Researcher: How does a small protein grip a surface of greasy side chains and backbone hydrogen-bonding groups, with charges at its rim? That is the problem at this site on a tetrapod medium-chain S-acyl fatty acid synthase thioesterase.

The target: MDKLITCLYRRPSATTRLICFPWAGGGSIYFAQWARLFDDSIEVYSVRLPGRESRSQEAFAQTMDQIVNEVTNTLLPKLHEKEFAFFGHSFGAFTSFATAVTLKQKHNLEPVHLFVSGVSAPHSESRSSVVKKSELSDEEFLRYMSEAGGTPKEILQNKDALQMFIPPLRADLRVVENFM

The starting 76-residue minibinder: SDALIRLMEAVAPAAAPDGINSFAIFNLRDDSPDYWHVKLELDENDPNRLRVTFAKLDRDGKEVGRRRSRVYRFRR

The two are predicted to dock like this:
């Protein structure tokens, strides 16, 4: 539980729990801090994936199934306690959706709402590229990150921060590319 | 539902200042392929004003029904 979930504002009387899934290479802190802005009716759980933050000594997840199984197995008792929703941005949209599918299939549970952001239409660029972004050189990958958008300005403006975030970002993109 | 409105009104002002400028909301209990698309627009001339536009879309991304819009003010 403590390894997977960051919960900065415990709200035992909340009627709804929002479970937030990180973007590629992301940690748990950004979404955990959203709870500061919410009232007591909403409790936020922010997912922490292997290879970052307090989990920095763990190997990155290699498959979507590894992520989905850890999330579902760890959270299942909490998901039975009260109403929940998912939020996922970019990579987190895919992991949250895959988790919701597994919850429905294996546990007959589902989020009341699934919020997804940063996902373009499925056919927008599918015909123009088959190159996996996770397999690009570091230089090509940085160019991709700069051109794609959606990366926080603080990270884009700091060259050393970009270099430190490439490995988890590359690993997470590999997970979603092989899932699709 | 009441949870949808509470969640949307919490998420939108938290997300918009950091560049998450749209999201989709699905109800997986419903066999309908329709979903809500929510667009978040910060006002260039009033940094505390957020326009939220809702449209229900079919699976092809075409609007079904009327588009709706609300303006929220948020504190930083």
């Amino acid at each position: 539980m403590d390894k997977l979930i960051t919960c900065l504002y415990r709200r035992p009387s909340a009627t709804t729990r929002l479970i937030c899934f990180p973007w590629a290479g992301g940690g748990s802190i950004y979404f955990a801090q959203w709870a500061r802005l919410f009232d007591d009716s909403i409790e936020v759980y922010s997912v922490r994936l292997p290879g970052r933050e307090s989990r920095s000594q763990e190997a990155f997840a290699q498959t979507m199934d590894q992520i989905v199984n850890e999330v579902t197995n760890t959270l299942l008792p909490k998901l039975h306690e009260k109403e929940f929703a998912f939020f996922g941005h970019s990579f987190g949209a895919f992991t949250s959706f895959a988790t919701a599918v597994t919850l429905k299939q294996k546990h007959n549970l589902e989020p009341v709402h699934l919020f997804v952001s940063g996902v373009s239409a499925p056919h927008s660029e599918s015909r123009s590229s088959v190159v996996k972004k996770s397999e690009l050189s570091d230089e090509e990958f940085l160019r991709y990150m700069s051109e794609a958008g959606g990366t926080p300005k603080e990270i884009l403006q700091n060259k050393d921060a970009l270099q430190m975030f490439i490995p988890p970002l590359r690993a997470d993109l590999r997970v979603v590319e092989n899932f699709m | 539902s009441d949870a949808l409105i509470r969640l949307m009104e919490a998420v939108a002002p938290a997300a918009a200042p950091d560049g998450i400028n749209s999201f989709a909301i699905f109800n997986l209990r419903d066999d309908s392929p329709d979903y809500w698309h929510v667009k978040l627009e910060l006002d260039e001339n009033d940094p505390n004003r957020l326009r939220v536009t809702f449209a229900k879309l079919d699976r092809d991304g075409k609007e079904v029904g009327r588009r709706r819009s609300r303006v929220y003010r948020f504190r930083r």

Modeller: Every structure and binding effect here comes from computation rather than measurement. The binder's first helix lies against target W34, F38 and F115, and its first strand pairs with target L114 and V116. Each mutant is compared with the template, the best design so far.

Researcher: Swaps are always in the binder. L4 rests on target H113, and F23 on target F115 and S117. Evaluate L4I with F23A: better, worse or equivalent?

Modeller: Far worse, as predicted, with no reliable bound structure. Removing the ring may leave a hollow, though isoleucine could share the blame.

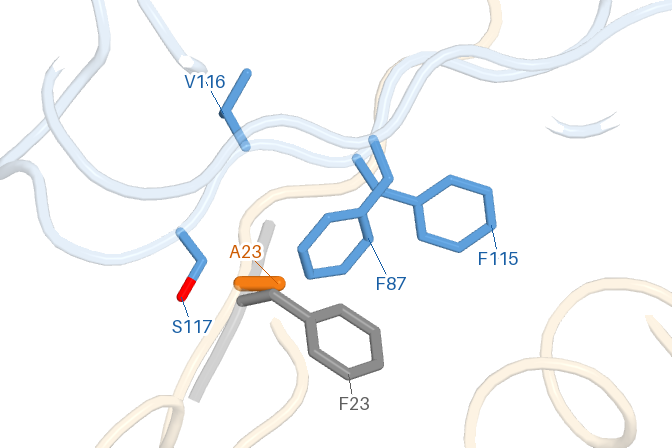
F23A near target F87, F115, V116 and S117, with the old side chain gray, the new one orange and target residues blue. These views use one predicted model apiece and draw its polar contacts as dashes; the description keeps to bonds found in a majority of the models.

Researcher: Do F23M and R75P make a better or worse binder? R75 has no lasting target contact.

Modeller: A worse one, in the prediction. M23 trades target F115 for F87 and keeps S117, while P75 makes no lasting contact either. The contacts don't reveal which swap costs.

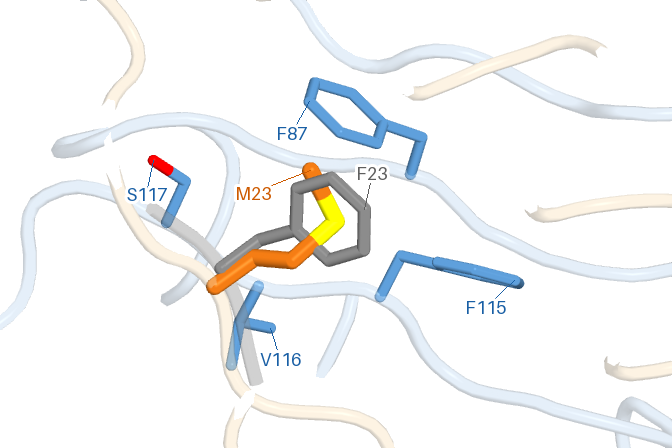
F23M near target F87, F115, V116 and S117.

Researcher: D18 packs against and hydrogen-bonds to target Y30, and A24 pairs its backbone with target V116. What's the verdict on D18S with A24L?

Modeller: Favorable: stronger predicted binding, so this becomes the template. S18 keeps both Y30 interactions, and L24 adds side-chain packing on V116. Covering that greasy neighbor plausibly helps, as might shedding a charge.

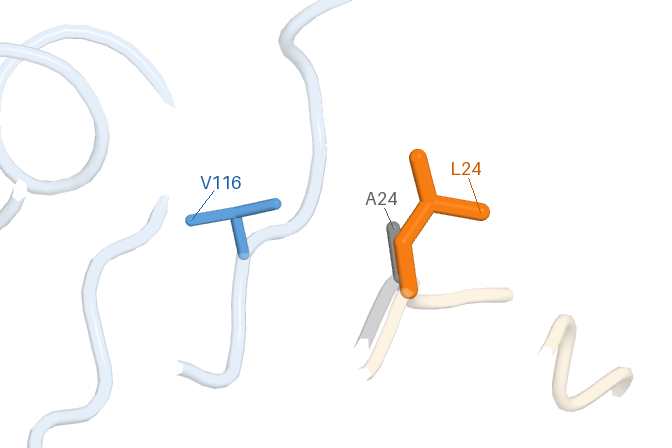
A24L beside target V116.

Researcher: L4 and N27 both lean on target H113. Tighter or looser after L4R with N27P?

Modeller: Tighter, by prediction, and both swaps carry forward. R4 forms a salt bridge with target E83 and a backbone hydrogen bond to H113, while P27 only grazes V112 and H113. Charge pairing is the visible gain, but proline may also stiffen the strand's end.

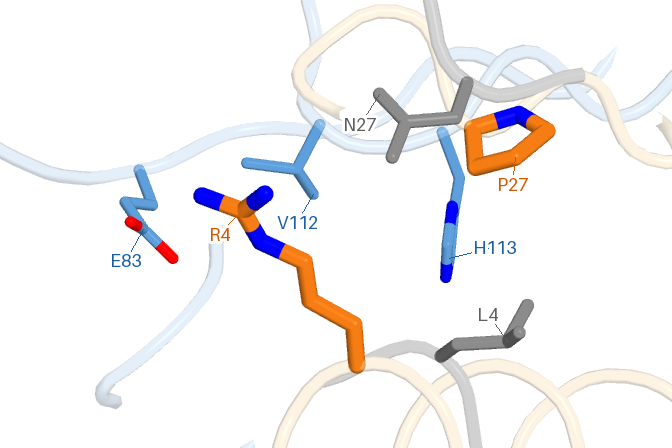
L4R and N27P near target E83, V112 and H113.

Researcher: F26 pairs with target L114 and packs on it and V116. L28 packs on target P111 and L114 and pairs with V112. Evaluate F26V with L28M.

Modeller: A far worse predicted binder. V26 keeps its L114 contacts but no longer reaches V116, and M28 loses the backbone bond to V112. Either loss could loosen the strand pairing.

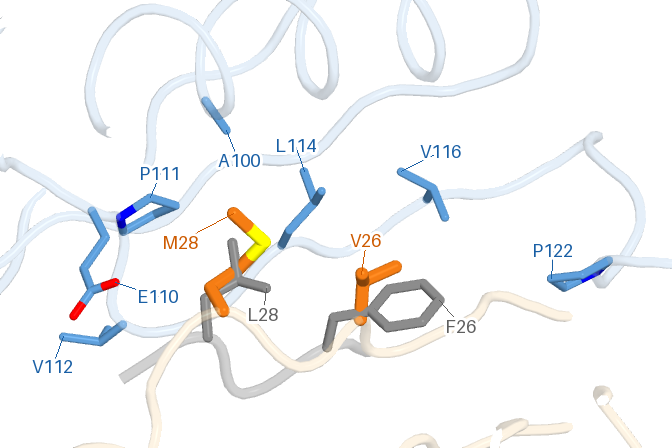
F26V and L28M near target P111, V112, L114 and V116.

Researcher: L24 pairs with target V116, and R59 has no steady target partner. Do L24E and R59K improve or worsen the binder?

Modeller: They worsen it greatly, in the model. E24 keeps the backbone bond and K59 stays uninvolved, so the contacts don't explain it. A carboxylate may be costly to strip of water beside nonpolar V116.

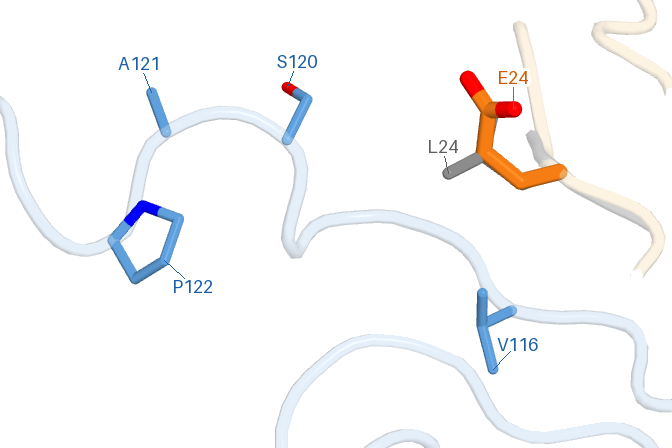
L24E near target V116, S120, A121 and P122.

Researcher: What's the verdict on F26H alone, replacing the ring on target L114 and V116?

Modeller: Unfavorable: far weaker predicted binding, and no dependable placement. Histidine is smaller and more polar than phenylalanine. Together with the valine mutant, this suggests a need for nonpolar bulk.

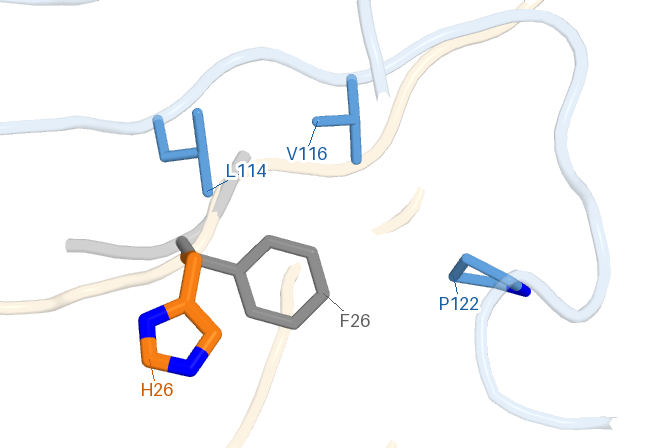
F26H near target L114, V116 and P122.

Researcher: F23 covers target F115 and S117, and L24 pairs with V116. Tighter or looser after F23K with L24I?

Modeller: Much looser, as computed, with no trustworthy complex. Lysine would bring charge to an aromatic patch, a likely penalty, though isoleucine's branching might also fit poorly.

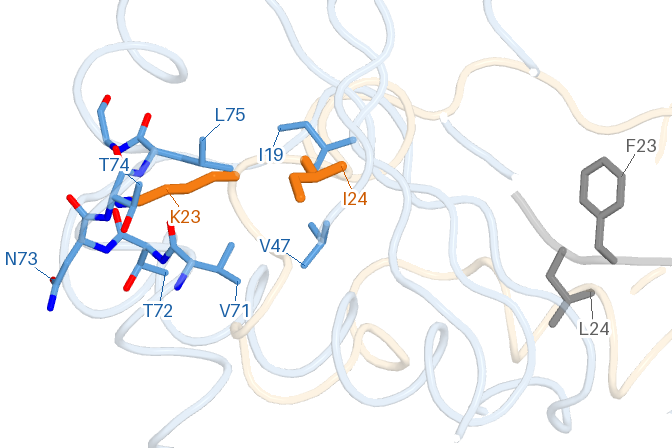
F23K and L24I, with the mutant laid onto the template's pose and target I19, V47 and V71 to L76 drawn.

Researcher: L7 sits against target T16, I42 and H113, while S18 packs on and hydrogen-bonds to Y30. Evaluate L7A with S18D.

Modeller: Far worse by prediction, and the binder's position is uncertain. The starting design accommodated D18, so I suspect mainly the loss of leucine's bulk under the helix.

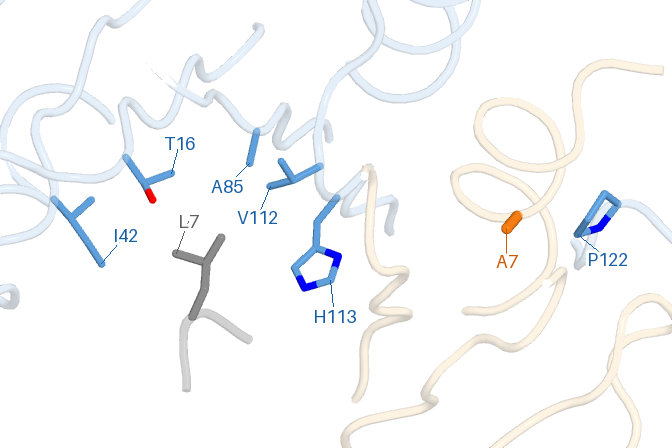
L7A near target T16, I42 and H113, with the mutant laid onto the template's pose.

Researcher: M8 lies on target F115, and S22 just brushes S117. Would M8V with S22Y bind better or worse?

Modeller: Far worse, the prediction says, with no convincing arrangement. Valine is shorter and less suited to a helix, and tyrosine might crowd the strand's start. Their effects can't be separated.

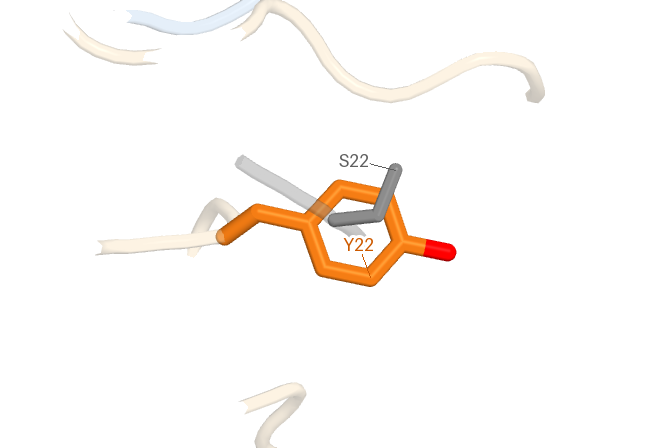
S22Y, with the mutant laid onto the template's pose and no target residue close enough to draw.

Researcher: F23 still packs on target F115 and S117. What's the verdict on F23M alone?

Modeller: Favorable: stronger predicted binding, and a new template. M23 packs on target F87 and S117, and binder A15 settles against W34 and F87, although S18 loses a hydrogen bond to Y30. A flexible nonpolar chain may let the helix seat better. The earlier setback with this swap could reflect R75P or the different template.

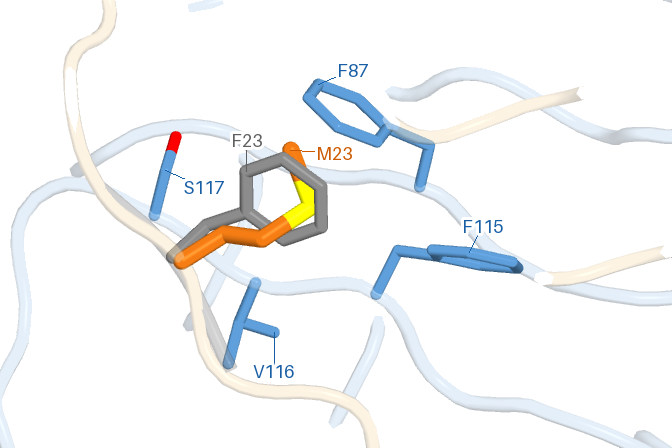
F23M near target F87, F115, V116 and S117.

Researcher: I25 packs on target H113 and F115. R29 lies against target E110 and V112, hydrogen-bonding to the E110 backbone. Tighter or looser after I25M with R29M?

Modeller: Much looser, as modelled. Both methionines keep the packing, but M29 lacks that hydrogen bond, and binder R4 loses its bonds to E83 and H113. Losing these polar anchors probably matters, whichever swap is responsible.

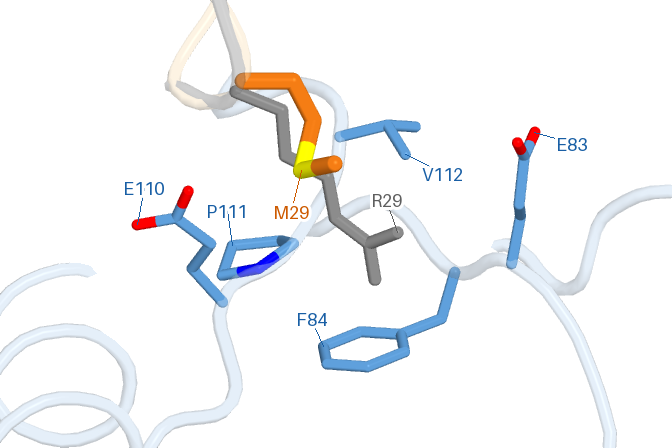
R29M near target E83, E110, P111 and V112.

Researcher: M23 touches target F87 and S117. Evaluate M23L.

Modeller: About equivalent in the prediction, so methionine stays. Leucine touches the same two residues, suggesting that nonpolar character and size matter more than sulfur.

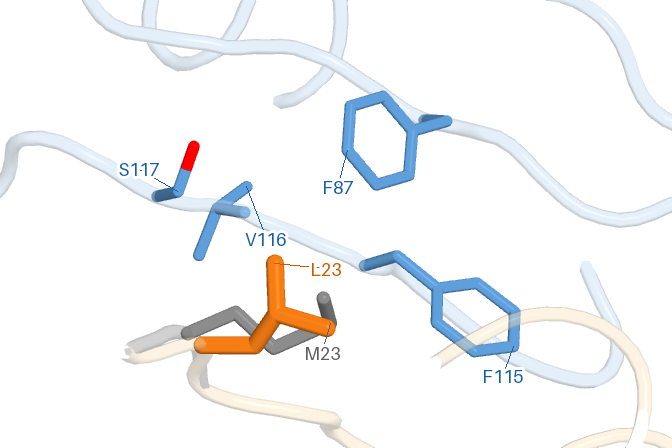
M23L near target F87, F115, V116 and S117.

Researcher: A10 skims target F38 and I42. L28 packs on target P111 and L114 and pairs with V112. Do A10F and L28Y help or hurt?

Modeller: They hurt predicted binding badly. F10 packs on target F38, D39 and I42, and Y28 reaches A100, yet the V112 backbone bond disappears, as do R4's bonds to E83 and H113. The added bulk may shift the binder off its anchors.

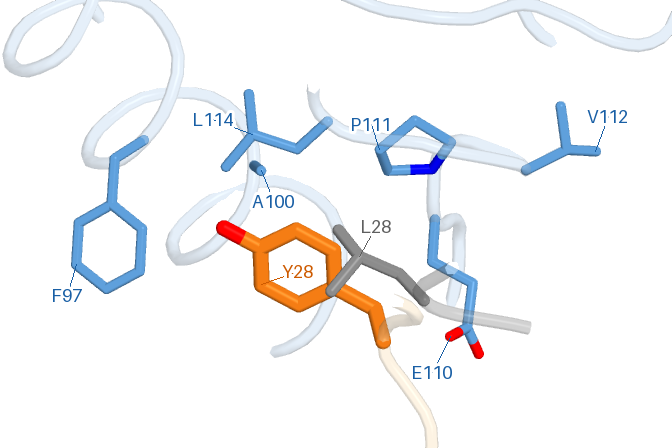
L28Y near target A100, P111, V112 and L114.

Researcher: S18 packs against target Y30. What's the verdict on S18A?

Modeller: Indifferent: no real predicted change, so serine stays. A18 keeps the packing and makes a backbone hydrogen bond to Y30, so the hydroxyl seems dispensable.

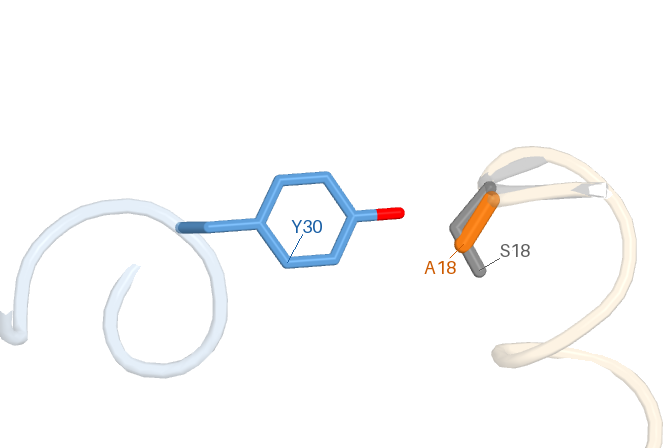
S18A beside target Y30.

Researcher: Which design is best overall?

Modeller: The one carrying L4R, D18S, F23M, A24L and N27P. It is predicted to bind far better than the start, with a confidently modelled interface.

Its sequence: SDARIRLMEAVAPAAAPSGINSMLIFPLRDDSPDYWHVKLELDENDPNRLRVTFAKLDRDGKEVGRRRSRVYRFRR

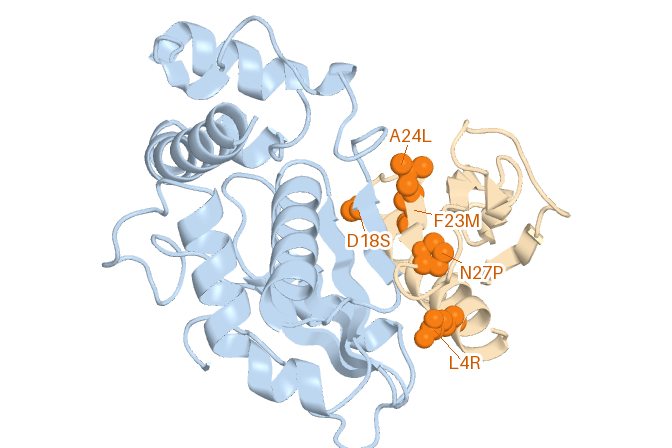
The final complex, with the target pale blue, the binder pale orange and side chains that differ from the start as orange spheres.

Researcher: What does this target want from a binder?

Modeller: The predictions favor backbone pairing from binder positions 24, 26 and 28 to target V116, L114 and V112, backed by nonpolar side chains. That means methionine or leucine at 23 against target F87 and phenylalanine at 26 over L114 and V116, the best-isolated preferences. Combined swaps also point to leucine at 24 and 28, and isoleucine at 25.

On the helix, they favor leucine at 7 against target T16, I42 and H113, with serine or alanine at 18 beside Y30. Arginines at 4 and 29 appear to secure the rim at target E83 and E110.

They disfavor histidine at 26 and, less certainly, charge at 23 or 24, shrinking 7 or 26, and large rings at 10 and 28. Extra packing does not appear to repay lost backbone bonds and salt bridges.